An arginine juts from a helix of our target, one turn away from an aspartate, so any binder arriving here meets opposite charges side by side. The protein is a bacterial WXG100 family type VII secretion target, and our binder is a nanobody.

Here is the target: MAKASVDPAELRHFARDLTRFNSDLEALMAGLQSRLKELERTWTDQEQKRFAQEFELTVKTLRRFLDSSAQHATFLAKKARHIEDYLQQR

And here is the starting nanobody: QWQLVESGGGLVQAGGSLRLSCTASGFTISDYFNGWYRQTAGNEREWVAFILTSGSTTYADSVKGRFTISRDNAKNTVYLQMNSLKPEDTAVYYCATGGLLGDDGVSWGQGTPVTVSS

Predicted starting complex, target first:
């Protein structure tokens, strides 16, 4: 009975794609936070305070996603490396 | 081991230019966004510019049109060209790389001080 096997190159490619996605999402999030801070120099009413609180919650949720996704990228890269090492060592 | 090393800071007169460099070792800089932040005494670090893994760039409004971020992948280096400098650009500039697995989410260099005199 043949066991299905994963191609380590495909695992590595996806791990790299996920790493790039995570990194760029973090940059875009940080850029929006900076732009909101600049907007707040002239927007200081009660609506601003409510929006900023809701936006902070959104950023926190995205940060938690990024933490989990980074762990997944690490796992995939390590799995690919282990498979490659096994296949090349004899 | 991952390292970021900034250079190129110094003293310059208002209206002048400086080019900051950030060289990475231990990882491929183009696999991550790269950015510059700056910090004045008593304040939080302020975002200045990003270059994404795609090569797209974004800038803080306070520097748009004056600063240009770029990357040389062969040298594993990110640059910040700062033109038309103003005294309010005086700060310690930090190179940052984000999206790093499992830790803080951002790696920082040691910083390079820039002083713009009027």
């Amino acid at each position: 009975m043949a066991k299905a096997s994963v191609d380590p190159a495909e695992l590595r490619h996806f791990a790299r794609d996920l790493t790039r996605f995570n990194s760029d999402l973090e940059a875009l999030m940080a850029g929006l936070q900076s732009r909101l801070k600049e907007l707040e120099r002239t927007w200081t009413d009660q609506e601003q305070k409510r929006f900023a609180q809701e936006f902070e919650l959104t950023v926190k949720t995205l940060r938690r996603f990024l933490d989990s996704s980074a762990q997944h990228a690490t796992f995939l890269a390590k799995k690919a490396r282990h498979i490659e090492d096994y296949l090349q060592q004899r | 081991q991952w390292q970021l090393v900034e250079s190129g800071g110094g003293l310059v007169q208002a209206g002048g230019s400086l080019r900051l460099s950030c060289t990475a070792s231990g990882f491929t800089i183009s696999d991550y966004f790269n950015g510059w932040y700056r910090q004045t005494a008593g304040n939080e670090r302020e975002w200045v510019a990003f270059i994404l893994t795609s090569g797209s760039t974004t800038y803080a409004d306070s520097v748009k049109g004056r600063f240009t971020i770029s990357r040389d992948n062969a040298k594993n280096t990110v640059y910040l060209q700062m033109n038309s400098l103003k005294p309010e650009d005086t700060a310690v500039y930090y190179c940052a790389t984000g999206g790093l697995l499992g830790d803080d989410g951002v790696s920082w260099g040691q910083g390079t001080p820039v002083t713009v005199s009027s």

Every structure and binding outcome here is a computed prediction, with no affinity measurement behind it. Residues are numbered sequentially along each chain, rather than by an antibody scheme.

That arginine is target R20, and it starts out in a salt bridge with D31 of the binder's CDR1. Next door, binder Y32 and F33 lie around target S23. In CDR2, L52 and T53 meet the aspartate, target D24, while CDR3 reaches target E26 and A70.

## Design 1: F33A, N34M, S56R

The short version for F33A, N34M and S56R: much better predicted binding. Alanine keeps the backbone hydrogen bond to target S23 but gives up the ring's packing against target S23, E26 and A27. Binder positions 34 and 56 make no lasting contact before or after.

Elsewhere, binder D31 now nestles against target R16 and R20, and binder F50 leaves target A30. Perhaps removing the ring lets CDR1 settle, though we cannot divide the credit. All three mutations go forward in what we'll call the current lead.

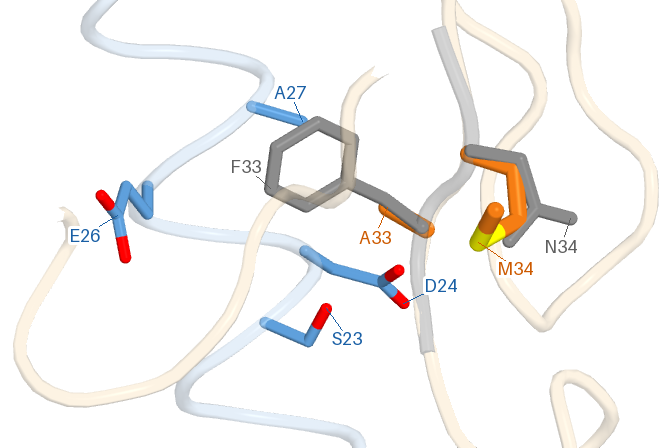
F33A and N34M are shown with target S23, D24, E26 and A27, old side chains in gray, new ones in orange and target residues in blue. Each close-up shows one of several predicted models, with close polar atoms joined by dashes; the text counts only contacts that most of the models share.

## Design 2: Y32F, L52I

The Y32F and L52I pair is predicted to hurt binding. Phenylalanine still rests on target T19 and S23, and isoleucine on target D24 and L28. Binder K64 comes near target R35, positive beside positive, but the contacts at the mutated positions don't explain the loss. We keep neither mutation.

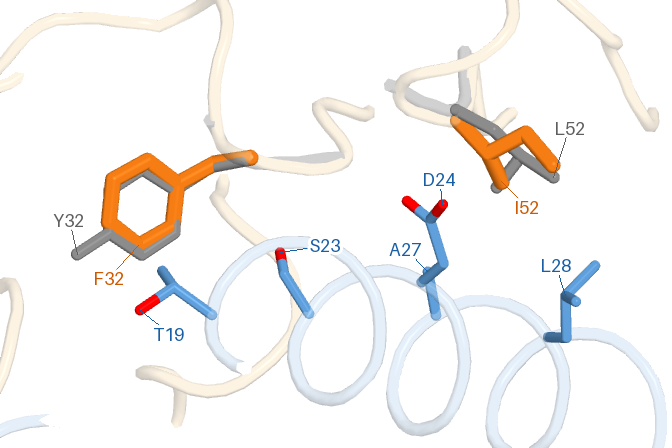
L52I and Y32F appear with target T19, S23, D24 and L28.

## Design 3: F50T, T53P, G98A

We assess F50T, T53P and G98A, and the computed verdict is strongly detrimental. No reliable pose emerges. In the current lead, F50 covers target A27, T53 hydrogen-bonds to target D24 through backbone and side chain, and G98 bonds to target S23. Proline lacks both an amide hydrogen and a hydroxyl, making it a plausible suspect.

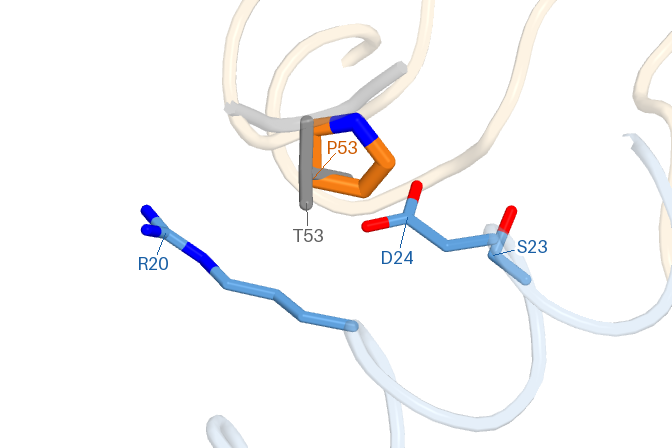
T53P is laid onto the earlier pose beside target R20, S23 and D24.

## Design 4: D104S, V106I

With D104S and V106I, predicted binding is stronger than for the current lead. Neither CDR3 position had a persistent contact before. Now serine sits against target L66 and D67 and hydrogen-bonds to the latter, isoleucine leans on target E26, and binder G105 gains a backbone hydrogen bond to that glutamate.

Removing a negative charge may let the loop approach this acidic patch, with isoleucine adding surface. Both mutations join the current lead.

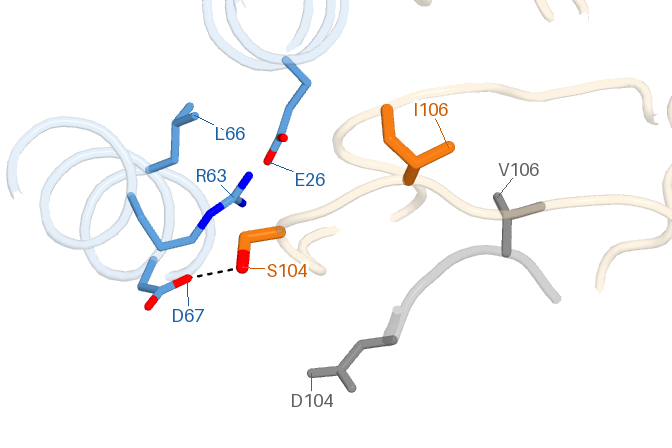
D104S and V106I are shown with target E26, R63, L66 and D67, the old binder laid onto the new pose.

## Design 5: A33K, I106H

In short, A33K with I106H is expected to bind much worse. The binder cannot be placed with confidence, so we reason from the old contacts. A long lysine may not fit where alanine bonds to target S23, and histidine may not reproduce isoleucine's fit against target E26.

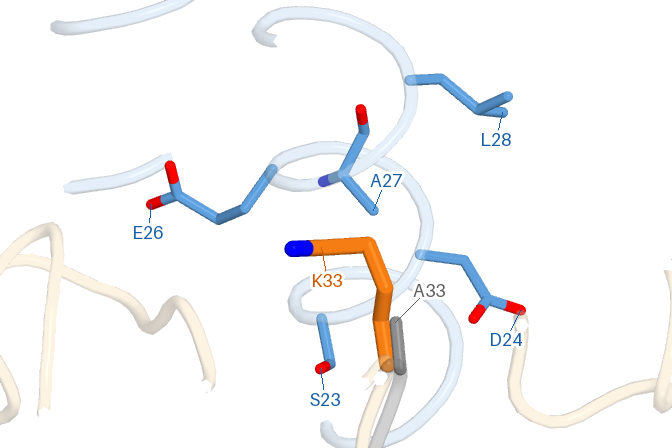
A33K is overlaid on the earlier pose near target S23, D24, E26 and A27.

## Design 6: G98E, S104N

The G98E and S104N mutations badly hurt modelled binding. Glutamate keeps the backbone bond to target S23 and adds packing on target E26 and A27, but its charge sits close to that of E26, and the two probably repel. Asparagine loses serine's hold on target L66 and D67, and binder G105 loses its bond too.

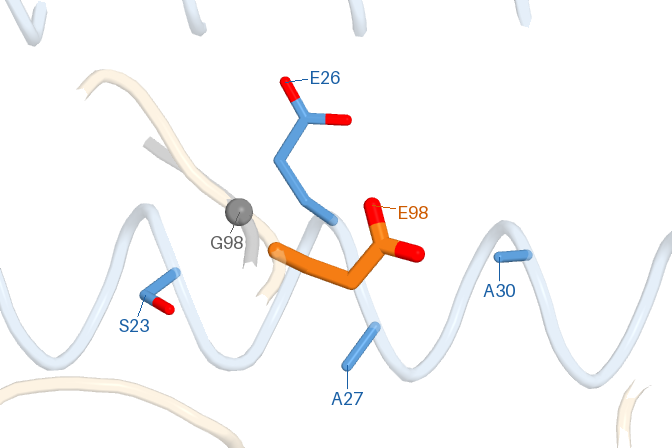
G98E is drawn among target S23, E26, A27 and A30.

## Design 7: T53H, G98Y

For T53H with G98Y, the computed verdict is essentially inconsequential. Histidine reproduces threonine's packing on target R20 and D24 and its hydrogen bonds to the aspartate. Tyrosine keeps the backbone bond and spreads over target S23, E26 and A27.

Binder F50 also gains target L28, but binder D31 loses a salt bridge to target R16. Gains and losses may cancel, and the current lead stays.

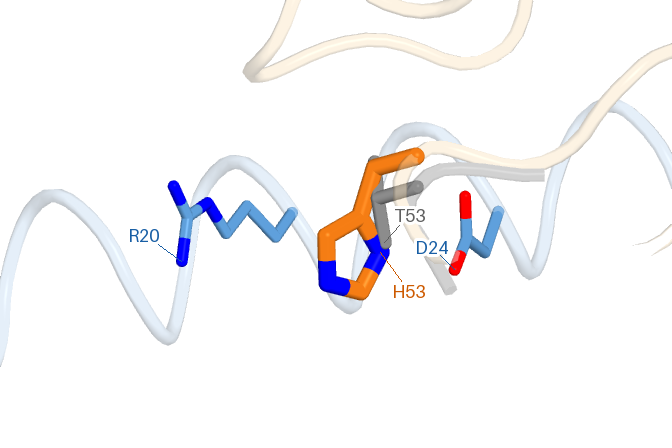
T53H sits beside target R20 and D24.

## Design 8: D31T, L52W, T58D

With D31T, L52W and T58D, expected binding falls far below the current lead's. There is no trustworthy pose to inspect. Threonine cannot replace D31's salt bridges to target R16 and R20, tryptophan may crowd leucine's place at target D24 and L28, and position 58, which only grazed that target leucine, acquires a charge.

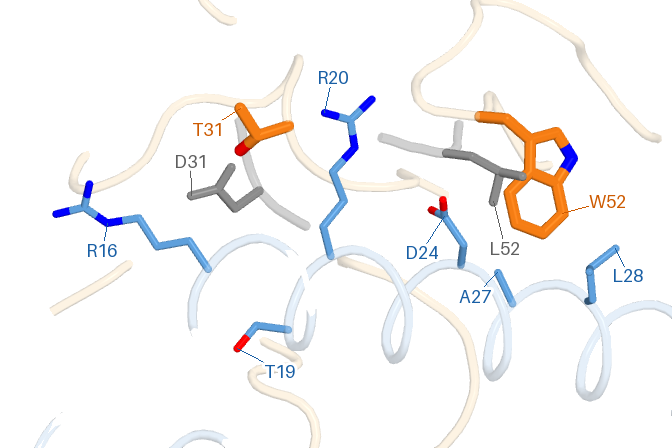
L52W and D31T are shown with target R16, R20, D24 and L28.

## Design 9: L52D, G102A

The short version for L52D and G102A: binding is predicted to be far weaker. Position 52 loses target L28 and puts a carboxylate against target D24, probably trading hydrophobic contact for repulsion. CDR3 position 102 remains marginal. The binder shifts, breaking the hydrogen bonds from its G98 to target S23 and from its S104 to target D67.

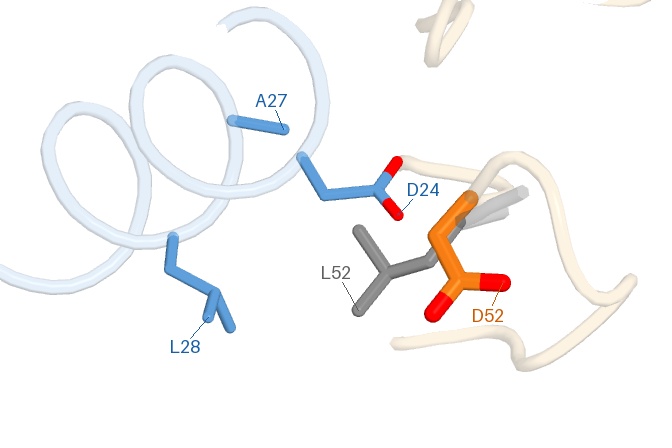
L52D appears with target D24, A27 and L28.

## Design 10: Y32Q, F50A, G98V

Together, Y32Q, F50A and G98V are predicted to hurt binding severely. Two aromatic rings go, and their replacements merely brush target T19, S23 and A27. Valine keeps the backbone bond and adds contact with target S23 and E26, while binder S104 slips off target L66. The lost packing plausibly outweighs the new.

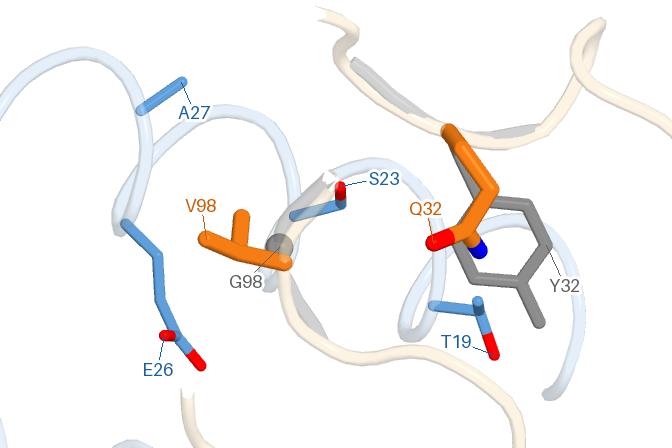
G98V and Y32Q are drawn with target T19, S23, E26 and A27.

## Design 11: D31Y, T53Y

We try D31Y with T53Y, and the predicted verdict is heavily detrimental. Binder Y31 still touches target R16, but both salt bridges vanish. Binder Y53 keeps target R20 and the backbone bond to target D24, yet loses its packing and side-chain bond there. Added bulk seems a poor substitute for matched polar partners.

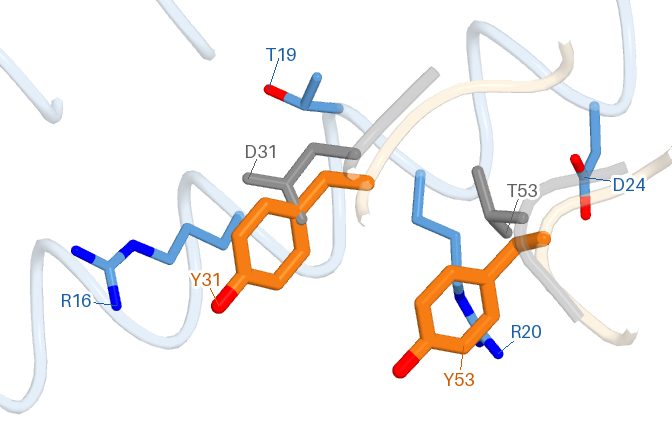
D31Y and T53Y are shown beside target R16, R20 and D24.

## Design 12: S30Y, A33N

For S30Y with A33N, modelled binding is much weaker than for the current lead. Binder S30 only skimmed target R20, and A33 used its backbone to hold target S23. Enlarging both may crowd CDR1, but without a dependable pose that remains a guess.

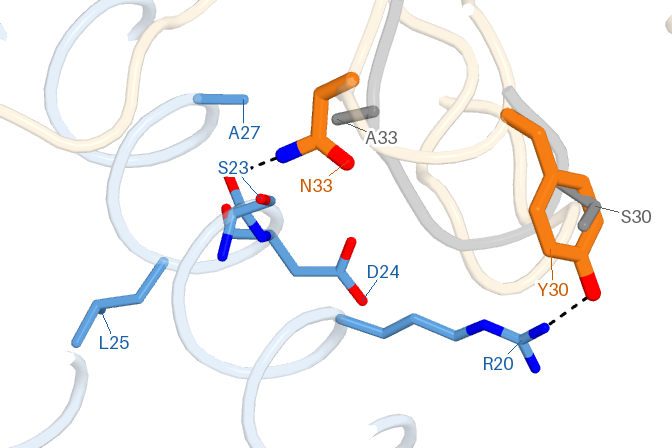
A33N and S30Y are placed on the earlier pose near target R20, S23, D24 and A27.

## Design 13: Y32T, G105K

Briefly, Y32T with G105K is predicted to bind far worse. Threonine loses the ring's contact with target T19 and hardly reaches target S23. Lysine might look like a partner for target E26, yet it makes no stable contact, and glycine's backbone bond to that residue disappears. The binder moves, and its G98 and S104 lose their hydrogen bonds as well.

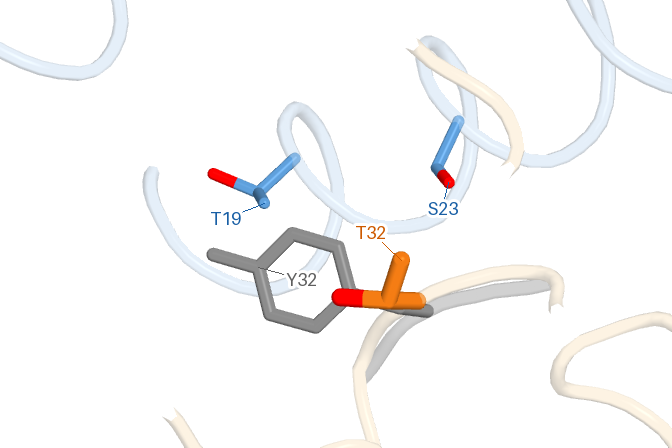
Y32T appears next to target T19 and S23.

## Design 14: F50M, S54Y, T58V

The CDR2 mutations F50M, S54Y and T58V sharply hurt predicted binding. Methionine keeps target A27 and adds target L28, while positions 54 and 58 stay at the fringe. The damage may lie farther away: as the pose changes, binder D31 loses packing on target R20, G98 its bond to target S23, and S104 its contact with target L66.

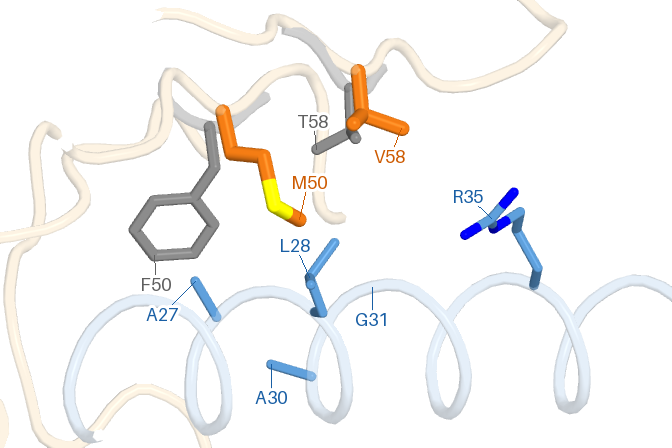
F50M and T58V are shown with target A27, L28, A30 and G31.

## Design 15: D31Q, G99R, G102I

On D31Q, G99R and G102I, the computed verdict is detrimental. Glutamine touches target R16 and hydrogen-bonds to target R20, probably an incomplete replacement for the salt bridges. In CDR3, arginine makes only glancing contact and isoleucine gains target E26, but binder G98 and S104 lose their hydrogen bonds.

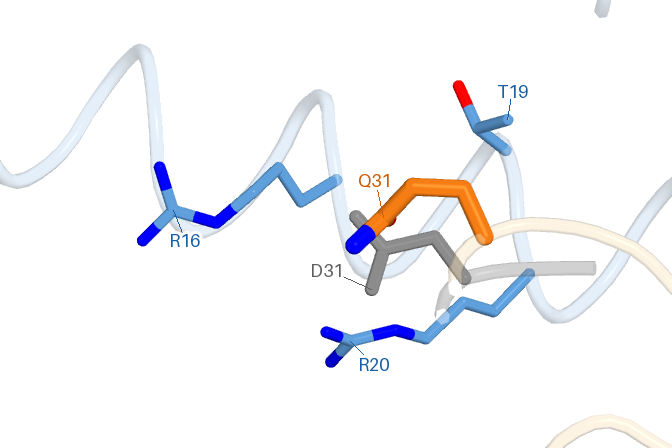
D31Q is drawn with target R16, T19 and R20.

## Design 16: A33F, G102R, S104D

With A33F, G102R and S104D, predicted binding lies far below the current lead's. Two starting residues return. Phenylalanine again covers target S23 and A27, while aspartate abandons target L66 and D67, possibly through charge repulsion. Arginine scarcely engages. The binder repositions, and although its L100 picks up target E26, its G98 and G105 lose their backbone bonds.

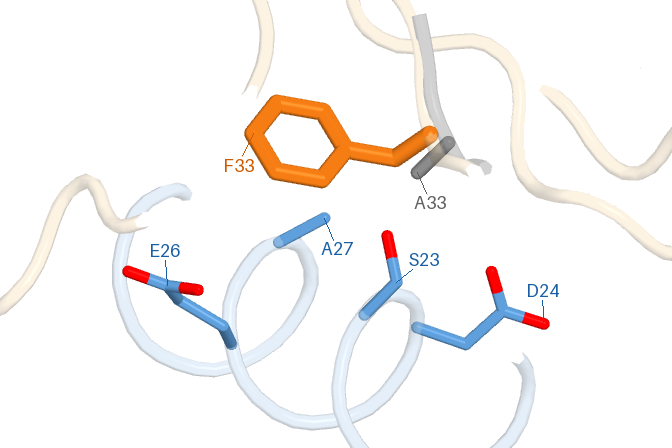
A33F sits among target S23, D24, E26 and A27.

## Design 17: Y32Q, T53H

The short version for Y32Q and T53H: worse modelled binding. Histidine again preserves threonine's contacts, while glutamine exchanges packing on target T19 and S23 for a hydrogen bond to that serine. The pose drifts, costing binder G98 and S104 their bonds. Since histidine was tolerated alongside G98Y, suspicion falls on the missing ring, though neither design isolates it.

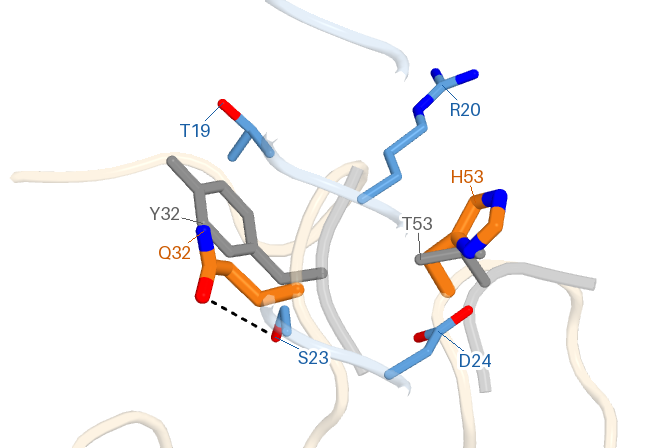
T53H and Y32Q appear with target T19, R20, S23 and D24.

## Design 18: D31Q, L52H, T53D

The combination of D31Q, L52H and T53D is expected to hurt binding greatly. No convincing pose is found. Glutamine removes the charge that paired with target R16 and R20, histidine puts a polar ring where leucine met target L28, and aspartate may be repelled by target D24.

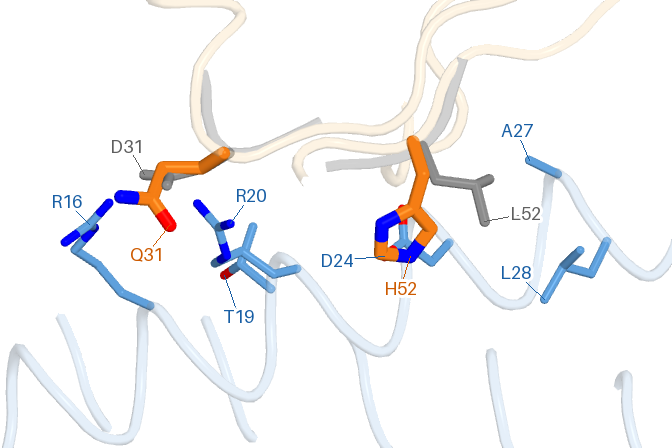
L52H and D31Q are laid onto the earlier pose near target R16, R20, D24 and L28.

## What this target wants

The best overall is design 4, carrying F33A, N34M, S56R, D104S and V106I. It has a confidently modelled interface and is predicted to bind far better than the start.

Here is its sequence: QWQLVESGGGLVQAGGSLRLSCTASGFTISDYAMGWYRQTAGNEREWVAFILTSGRTTYADSVKGRFTISRDNAKNTVYLQMNSLKPEDTAVYYCATGGLLGDSGISWGQGTPVTVSS

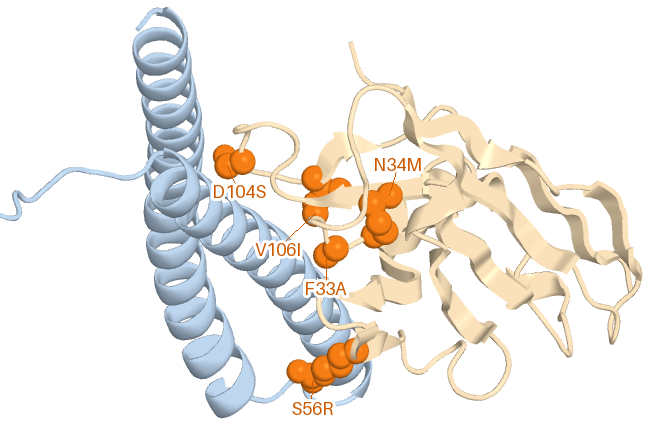
The whole final complex shows the target in pale blue and the binder in pale orange, with side chains that differ from the start as orange spheres.

Because the mutations came in groups, each position's preference is an inference. In CDR1, the predictions favor aspartate at 31 for target R16 and R20, tyrosine at 32 over target T19 and S23, and a small alanine at 33.

In CDR2, they favor phenylalanine at 50 and leucine at 52 against target A27 and L28, with threonine, or perhaps histidine, at 53 to hydrogen-bond target D24. The framework, unvaried here, adds W47 against target G31, S34 and R35, and a salt bridge from E44 to target K37.

In CDR3, they favor a small, neutral serine at 104 for target D67, isoleucine at 106 against target E26, and intact backbone bonds from G98 and G105.

Finally, the predictions argue against placing acids beside target D24, E26 or D67, stripping the rings from binder positions 32 and 50, or enlarging position 33. And do watch the whole interface, because an extra local contact can arrive with a shift that costs hydrogen bonds in another loop.